The target was a lamin tail domain-containing protein from the Terrabacteria group.

Target sequence: MEHRMANVEITQIYNNPSGRDSLDKEYIVIKNTTRDQKISMKGWIVSDMTPTGKDTHLFYFPEVVNSGFWTLDPGEVIFLMTGSGTNKFLAGTQEYPPQFHFYMQRAAFVWNNPGDTAYLRLPNGEFVHWMKVP

Starting minibinder sequence: SAAEALREFLRDFQELVDVAEASDDPEVSGYAAALREFVEQFSGISSPRELLAFFDQIKRNIEEDFDGDDEDQRAFLRAFRKLIRSGKRLRRAL

The predicted pose of the binder on its target:
């Protein structure tokens, strides 16, 4: 029993183990997997957890994007970039789903240690989903 | 006023960037590029509340990465604490 199906899931980790790419090419993907629930993610937390259980690189989802309250709607995805940038929402096209871009504002790679685990938590700290760093 | 508080916050942020760029400690000076990129993003932020939210993430990152191991880190952290204070004043002025 590793994890349960969740309404919001980490679906991919695009890491940079060779260190050749820029920080804006390291990111994780998070998706609303429901058919019909709009999910407010204000204050939800992403972290990098070491094999010893140390919780690092905390990122908190903000209350607003483009000066407006936001929800992650069914089928929408989040790209959480390691590097710096301005949070935004991009309407979907035939080639990609509607998506948010958020930024951890880090100066160094986060997902570059195989054996660590990416965790997604509610604001109260309750775990929602996880994915092992490849 | 909120306008005066914002001006003070942005001045303190630029000072933090300048201290980082002048540092001989590679961890501090290496961080300057990330701070410059954050400052460049200011033009895309439509409100002081969004600016403070971005700063809150930067604040967490700096608090995790630096503990004052050398004189350059301590100088950087002094500029950072000044910025924290002006950020608090800005938040109260909103």
């Amino acid at each position: 029993m590793e994890h349960r199906m969740a309404n919001v899931e980490i679906t991919q980790i695009y890491n940079n183990p060779s260190g050749r790419d820029s920080l804006d090419k390291e990111y994780i993907v998070i998706k609303n997997t429901t058919r019909d629930q709009k999910i407010s993610m204000k204050g939800w937390i992403v972290s990098d957890m070491t094999p010893t259980g140390k919780d690092t690189h905390l990122f908190y989802f903000p209350e607003v994007v483009n000066s407006g309250f936001w929800t992650l709607d069914p089928g929408e995805v989040i790209f959480l970039m390691t590097g710096s940038g301005t949070n935004k929402f991009l309407a979907g096209t035939q080639e990609y789903p509607p998506q948010f871009h958020f930024y951890m504002q880090r100066a160094a790679f986060v997902w570059n240690n195989p054996g660590d685990t990416a965790y997604l938590r509610l604001p109260n700290g309750e775990f929602v989903h996880w994915m092992k760093v490849p | 006023s909120a306008a005066e508080a914002l001006r003070e916050f942005l001045r303190d942020f630029q000072e933090l960037v300048d201290v980082a760029e002048a540092s001989d400690d590679p961890e501090v000076s290496g961080y300057a590029a990330a701070l410059r990129e954050f400052v460049e993003q200011f033009s895309g932020i439509s409100s002081p509340r969004e600016l403070l939210a971005f700063f809150d993430q930067i604040k967490r990152n700096i608090e995790e990465d630096f503990d004052g191991d050398d004189e350059d880190q301590r100088a950087f952290l002094r500029a950072f604490r000044k910025l924290i204070r002006s950020g608090k004043r800005l938040r109260r002025a909103l």

All structures and binding outcomes described here were computed rather than measured.

## Glutamate 64 to serine

The starting design served as the baseline, the design to beat. In its third helix, Glu64 formed a salt bridge with target Arg106 and a hydrogen bond to the backbone of target His57. When glutamate 64 was changed to serine, predicted binding weakened.

Ser64 only grazed Arg106, and new packing between binder Glu37 and target Ser84 did not compensate. Serine was probably too short to reach the backbone, and it offered the arginine no countercharge. Glu64 was kept.

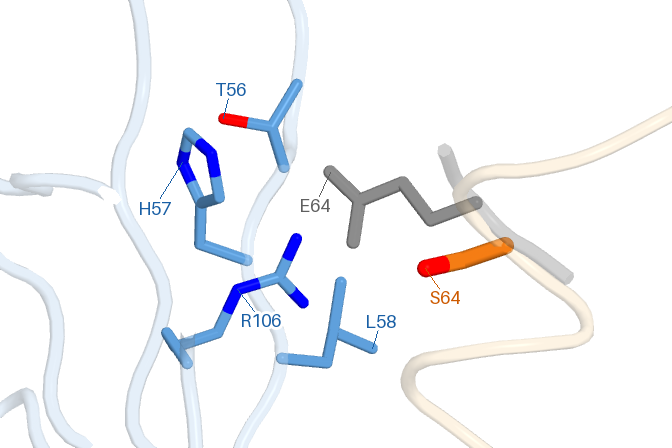
Glutamate 64 to serine, with the old side chain in gray, the new one in orange, and target Thr56, His57, Leu58 and Arg106 in blue. Here and below, any dashes link polar atoms that lie close in one sampled model; the text follows the consensus of the predictions, so the two can differ.

## Glutamate 50 to methionine

Binder Glu50, early in helix 3, lay against Val64 and Asn66 in a target loop and hydrogen-bonded to the backbone of Asn66 and Ser67 and to the Ser67 side chain. The substitution of glutamate 50 to methionine came out a loser in predicted binding.

Met50 rested on Asn66 without hydrogen bonds. Nearby, binder Ser47 replaced Ser46 as a partner of target Ser67, and farther off, binder Glu64 gained contact with target Thr56. Nonpolar packing appeared to be a poor exchange for the carboxylate's bonds, and the baseline stood.

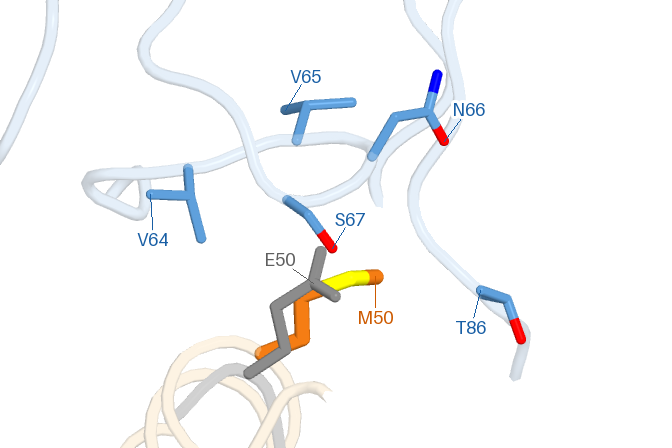
Glutamate 50 to methionine, beside target Val64, Val65, Asn66, Ser67 and Thr86.

## Glutamate 37 to glutamine

In binder helix 2, Glu37 hydrogen-bonded to target Ser84. With glutamate 37 changed to glutamine, the modelled interaction kept about the strength of the baseline.

Gln37 also hydrogen-bonded to Ser84. An amide can partner a hydroxyl much as a carboxylate can, so the negative charge seemed unnecessary here. The substitution was not carried forward.

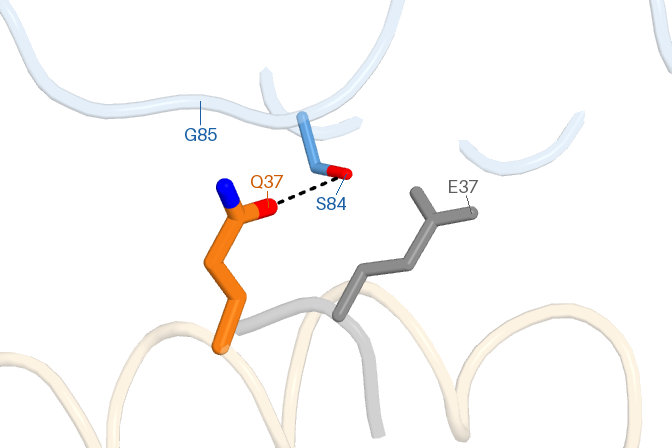
Glutamate 37 to glutamine, with target Ser84 and Gly85.

## Glutamate 50 to glutamine

Changing glutamate 50 to glutamine removed the charge, but preserved the approximate shape, of the binder side chain bonded to target Asn66 and Ser67. Against the baseline, this variant was predicted to lose on binding.

Gln50 merely brushed target Val64, Asn66, Thr86 and Asn87, and the bond from binder Ser46 to target Ser67 disappeared. The loop probably favored the carboxylate itself, whose charged oxygens are good acceptors for backbone NH and hydroxyl groups. Glu50 stayed.

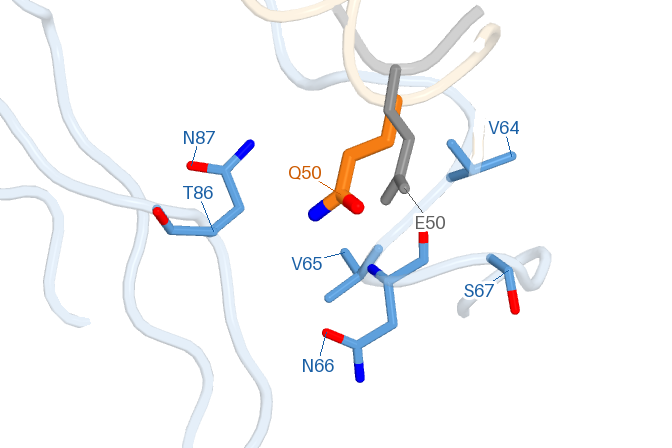
Glutamate 50 to glutamine, among target Val64 through Ser67, Thr86 and Asn87.

## Asparagine 61 to serine

Asn61, in binder helix 3, hydrogen-bonded to the backbone of target Met104 and Gln105, and both bonded to and leaned against target Arg106. For the asparagine 61 to serine variant, predicted affinity fell steeply.

No reliable bound arrangement emerged, so the new contacts could not be assigned. The baseline structure suggested that a short hydroxyl side chain could not span the partners that the amide linked as both donor and acceptor. The variant was discarded.

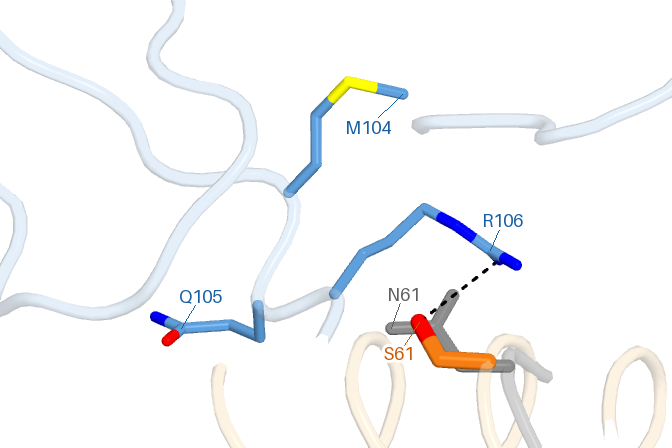
Asparagine 61 to serine, with target Met104, Gln105 and Arg106.

## Glutamate 50 to arginine

The substitution of glutamate 50 to arginine reversed the charge of the binder residue that engaged the target loop from Val64 to Ser67. Relative to the baseline, computed affinity was greatly lowered.

The complex could not be modelled with confidence. Arginine is longer than glutamate and donates hydrogen bonds, which probably made it a poor match for a loop offering donors of its own. The baseline was unchanged.

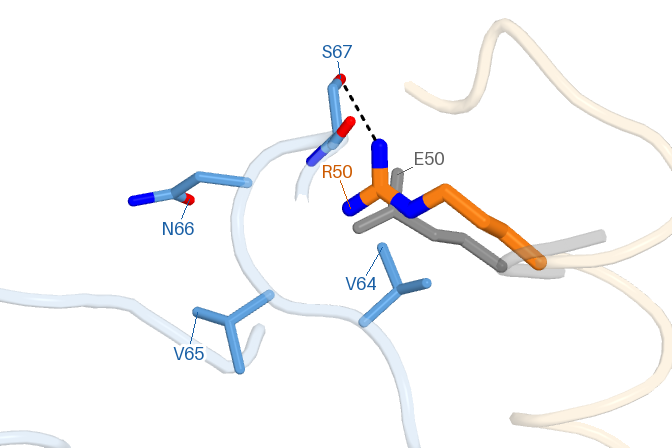
Glutamate 50 to arginine, beside target Val64, Val65, Asn66 and Ser67.

## Asparagine 61 to histidine

Changing asparagine 61 to histidine placed a ring where the binder's amide had met target Met104, Gln105 and Arg106. The prediction was for much weaker binding than the baseline.

The variant's position on the target was uncertain. Histidine can both donate and accept hydrogen bonds, but its bulk and geometry may not have fitted this site. Together with the smaller serine, it pointed to a close requirement for asparagine's shape, and Asn61 was retained.

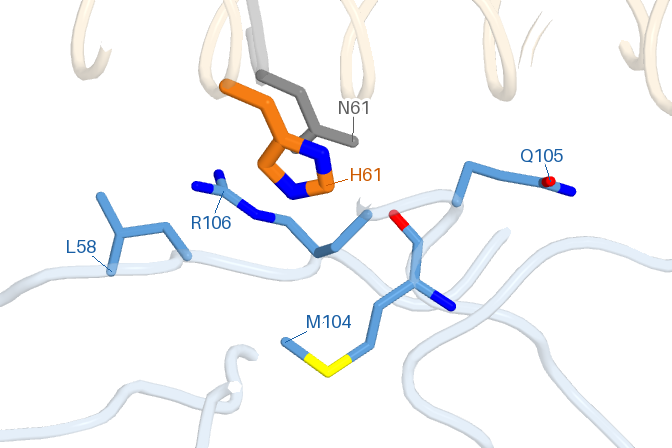
Asparagine 61 to histidine, among target Leu58, Met104, Gln105 and Arg106.

## Glutamate 37 to arginine

The substitution of glutamate 37 to arginine put a positive charge at the helix 2 position that had hydrogen-bonded to target Ser84. It proved roughly neutral for predicted binding.

Arg37 lay against Ser84 without the hydrogen bond. Tolerance of both extra length and opposite charge suggested a position at the rim of the interface, with room to turn toward solvent. The baseline kept Glu37.

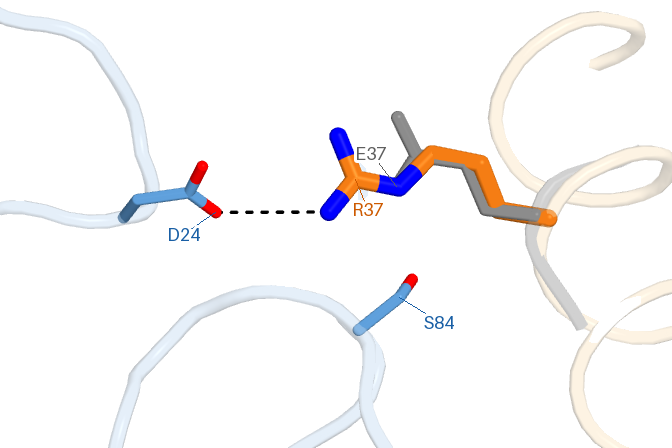
Glutamate 37 to arginine, with target Asp24 and Ser84.

## Glutamine 57 to glutamate

Gln57, midway along binder helix 3, hydrogen-bonded to the backbone of target Leu58 and Tyr60 and packed against target Phe59 and Gln105. When glutamine 57 was changed to glutamate, the modelled interaction lost a great deal of strength.

No trustworthy complex was obtained. A glutamine amide can pair with both carbonyl and NH groups along an exposed strand edge, whereas glutamate lacks the donor. The substitution probably set a negative charge against a backbone carbonyl, and it was rejected.

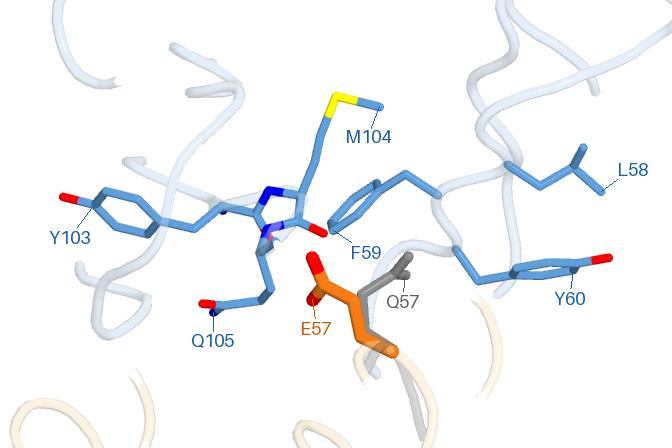
Glutamine 57 to glutamate, laid onto the earlier design's pose, with target Leu58 through Tyr60 and Tyr103 through Gln105.

## Glutamate 37 to leucine

Changing glutamate 37 to leucine replaced the binder's hydrogen-bonding partner for target Ser84 with a hydrocarbon side chain. Against the baseline, the prediction was a near tie on binding.

Leu37 simply rested on Ser84. Acidic, amide, basic and nonpolar residues had now fared alike, implying that the hydrogen bond contributed little overall. Leucine was not adopted.

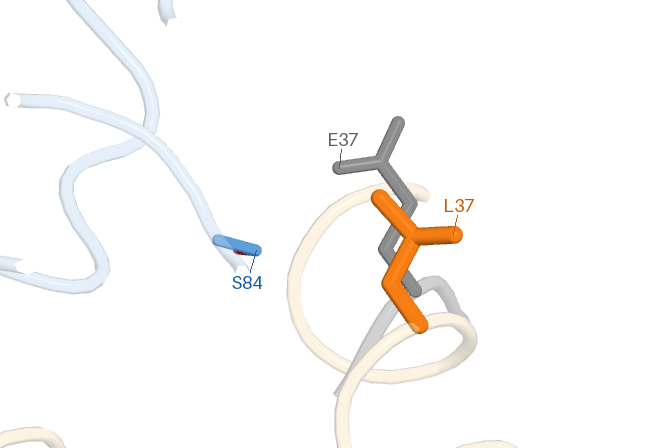
Glutamate 37 to leucine, beside target Ser84.

## Glutamate 50 to phenylalanine

The substitution of glutamate 50 to phenylalanine exchanged the binder carboxylate bonded to target Asn66 and Ser67 for an aromatic ring. For this variant, expected affinity dropped far below the baseline.

The binder could not be placed reliably on the target. The ring could not reproduce the hydrogen bonds, and its rigid bulk may explain why it fared worse than flexible methionine. Glu50 remained.

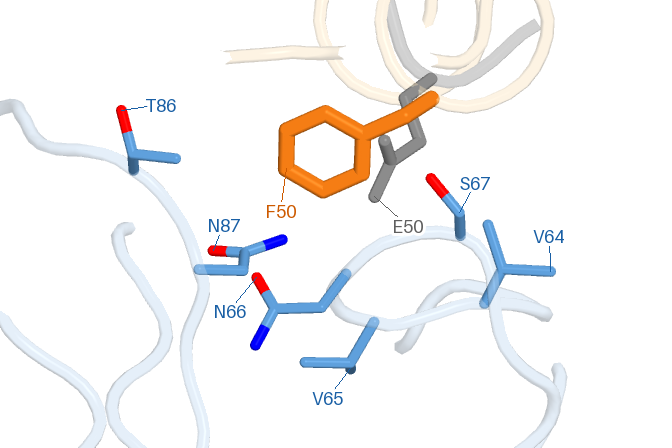
Glutamate 50 to phenylalanine, among target Val64 through Ser67, Thr86 and Asn87.

## Glutamine 41 to methionine

Gln41, in binder helix 2, lay against target Gly85 and hydrogen-bonded to the backbone and side chain of target Thr86. With glutamine 41 changed to methionine, predicted affinity was neither appreciably raised nor lowered.

Met41 packed against Gly85 and Thr86 without those bonds, and binder Glu37 lost its bond to target Ser84. Either packing made up the difference or these polar contacts were worth little to begin with. The baseline kept Gln41.

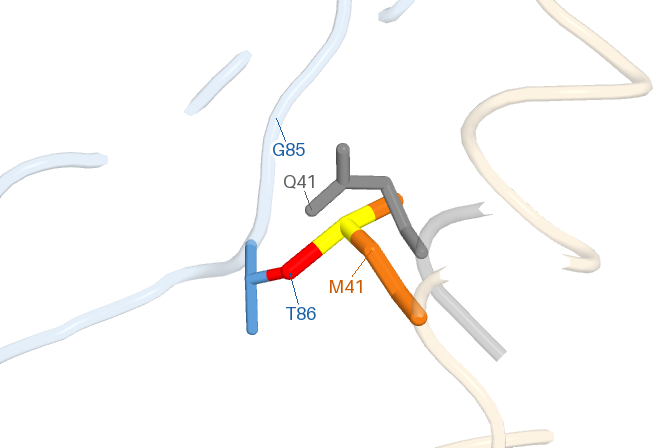
Glutamine 41 to methionine, with target Gly85 and Thr86.

## Glutamate 50 to tyrosine

Changing glutamate 50 to tyrosine presented a hydroxyl-bearing ring to target Val64, Asn66 and Ser67, the glutamate's partners. Binding was predicted to be greatly weakened.

Modelling gave no dependable view of the contacts. The hydroxyl did not rescue the aromatic ring, perhaps because it was uncharged and sat too far out to stand in for the carboxylate. The variant was set aside.

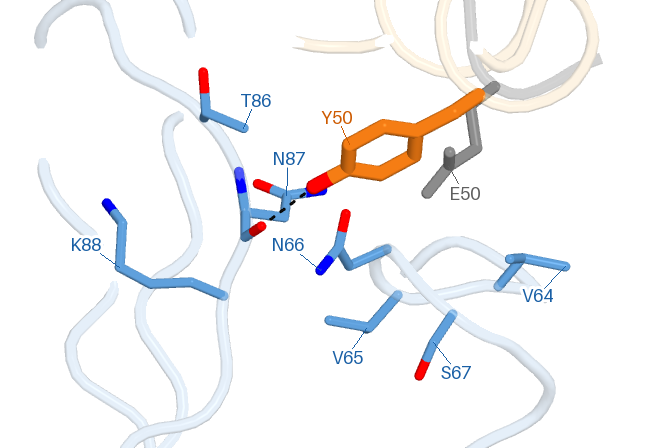
Glutamate 50 to tyrosine, among target Val64 through Ser67 and Thr86 through Lys88.

## Serine 47 to aspartate

Ser47, in the binder loop leading into helix 3, made only glancing contact with target Ser67. The substitution of serine 47 to aspartate was a winner in predicted binding, by a wide margin.

Asp47 settled against Ser67, and binder Arg49 gained packing against target Val64. These modest changes did not fully explain so large a gain. Aspartate often stabilizes the start of a helix, so it may have helped to hold this end of helix 3 in position. The variant became the new baseline.

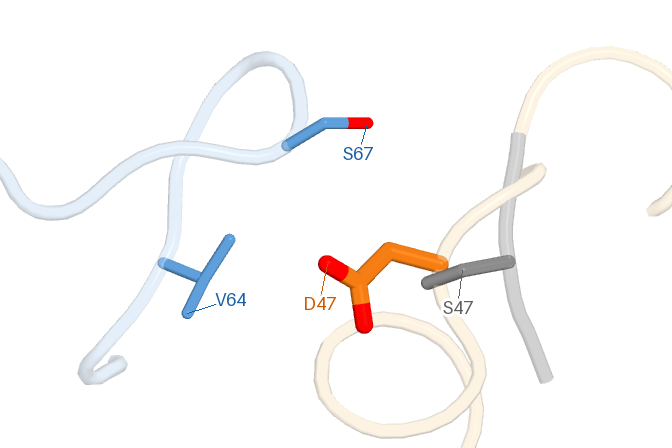
Serine 47 to aspartate, with target Val64 and Ser67.

## Asparagine 61 to aspartate

On the Asp47 baseline, asparagine 61 was changed to aspartate, adding a charge to the binder residue bonded to target Arg106 and to the backbone of target Met104 and Gln105. The computed interaction lost much of its strength.

No credible binding mode was found. Although aspartate matches asparagine in size and could attract the arginine, it cannot donate a hydrogen bond to a backbone carbonyl. The site thus appeared to need both the shape and the donor group of Asn61, which was kept.

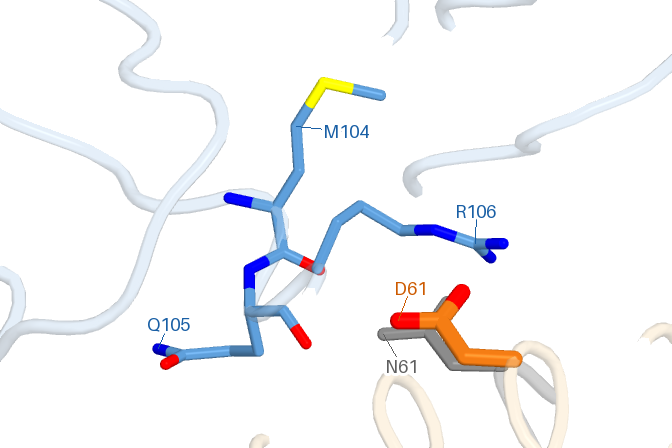
Asparagine 61 to aspartate, laid onto the earlier design's pose, with target Met104, Gln105 and Arg106.

## Tyrosine 31 to tryptophan

Tyr31, in binder helix 2, lay against target Ala107. Compared with the baseline, the substitution of tyrosine 31 to tryptophan was predicted to win on binding.

Trp31 touched the same alanine and gained no new partner, so the contacts alone left the result unexplained. The broader indole ring may have covered this small nonpolar patch more completely. Trp31 joined Asp47 in the baseline.

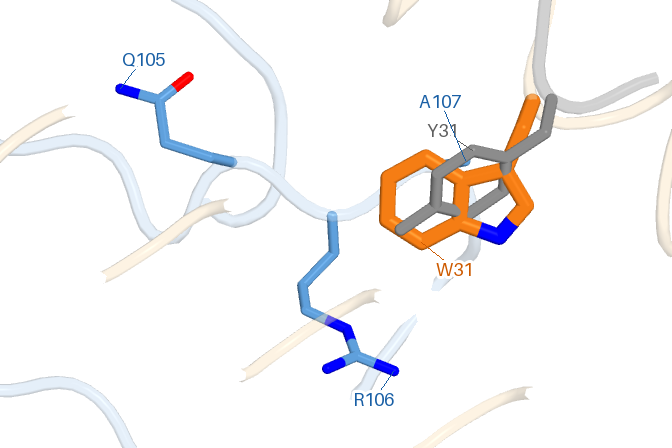
Tyrosine 31 to tryptophan, beside target Gln105, Arg106 and Ala107.

## Aspartate 65 to asparagine

Asp65, in binder helix 3, formed a salt bridge with target Arg106. For the aspartate 65 to asparagine variant, modelled affinity fell sharply.

The bound structure was too uncertain to interpret. Because the two side chains are nearly the same size, the lost charge was the likely cause, and neighboring binder Glu64 was apparently not enough on its own. Asp65 was retained.

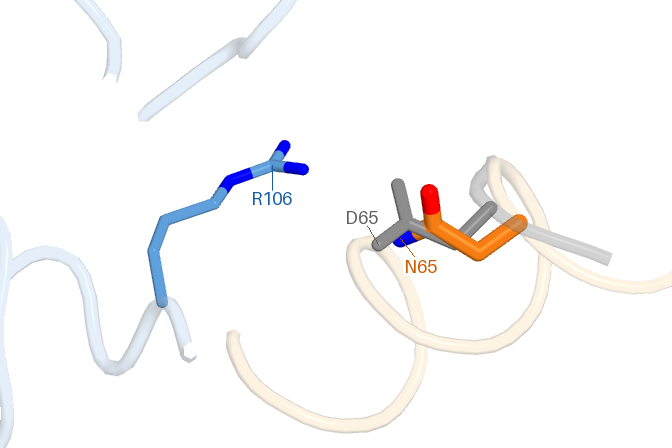
Aspartate 65 to asparagine, with target Arg106.

## Aspartate 47 to glutamine

Changing aspartate 47 to glutamine put a longer, neutral side chain at the binder loop position that rested on target Ser67. Relative to the baseline, predicted affinity was much lower.

Gln47 still touched Ser67, and hydrogen bonds appeared from binder Gln41 to target Thr86 and from binder Ser46 to target Ser67. However, binder Arg49 lost its packing against target Val64. As with serine here, the result suggested that a short, acidic residue organized this region in a way that contact with Ser67 alone did not. Asp47 stayed.

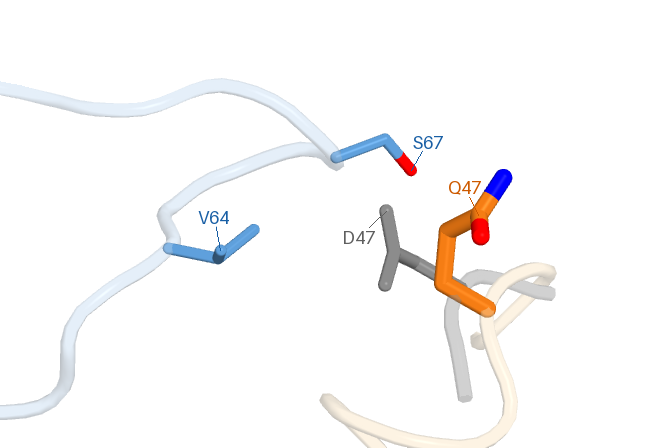
Aspartate 47 to glutamine, with target Val64 and Ser67.

## The resulting design

The best design combined serine 47 to aspartate with tyrosine 31 to tryptophan. It was predicted to bind far better than the starting design, and its interface was modelled with confidence.

Final sequence: SAAEALREFLRDFQELVDVAEASDDPEVSGWAAALREFVEQFSGISDPRELLAFFDQIKRNIEEDFDGDDEDQRAFLRAFRKLIRSGKRLRRAL

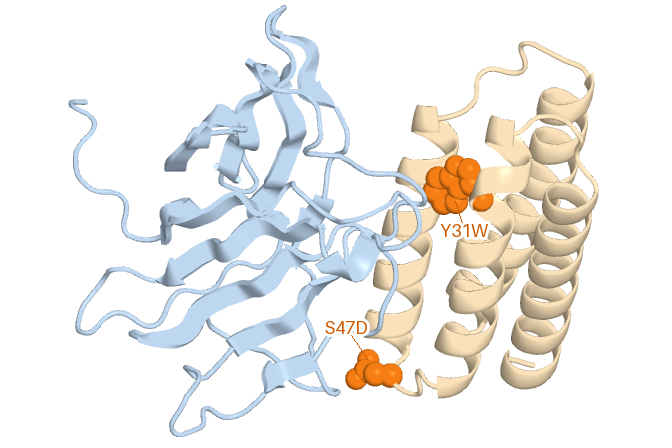
The whole final complex, with the target in pale blue, the binder in pale orange, and the substituted side chains Trp31 and Asp47 as orange spheres.

The predictions favored a binder whose third helix matched the target's exposed backbone and Arg106 with precise polar chemistry. That meant neutral amides at binder Gln57, facing the backbone of target Leu58 and Tyr60, and at binder Asn61, facing that of target Met104 and Gln105. It also meant carboxylates at binder Glu50, for the target loop at Asn66 and Ser67, and at binder Glu64 and Asp65, for target Arg106. Around this core, the models preferred a short acid at binder position 47 and a large aromatic ring at position 31, over target Ala107.

The changes to avoid, by these predictions, were turning the core amides into acids, resizing Asn61, removing the charge at binder positions 47, 50, 64 or 65, and placing an aromatic or positive residue at position 50. Binder positions 37 and 41 tolerated the substitutions tried, but none brought a predicted gain.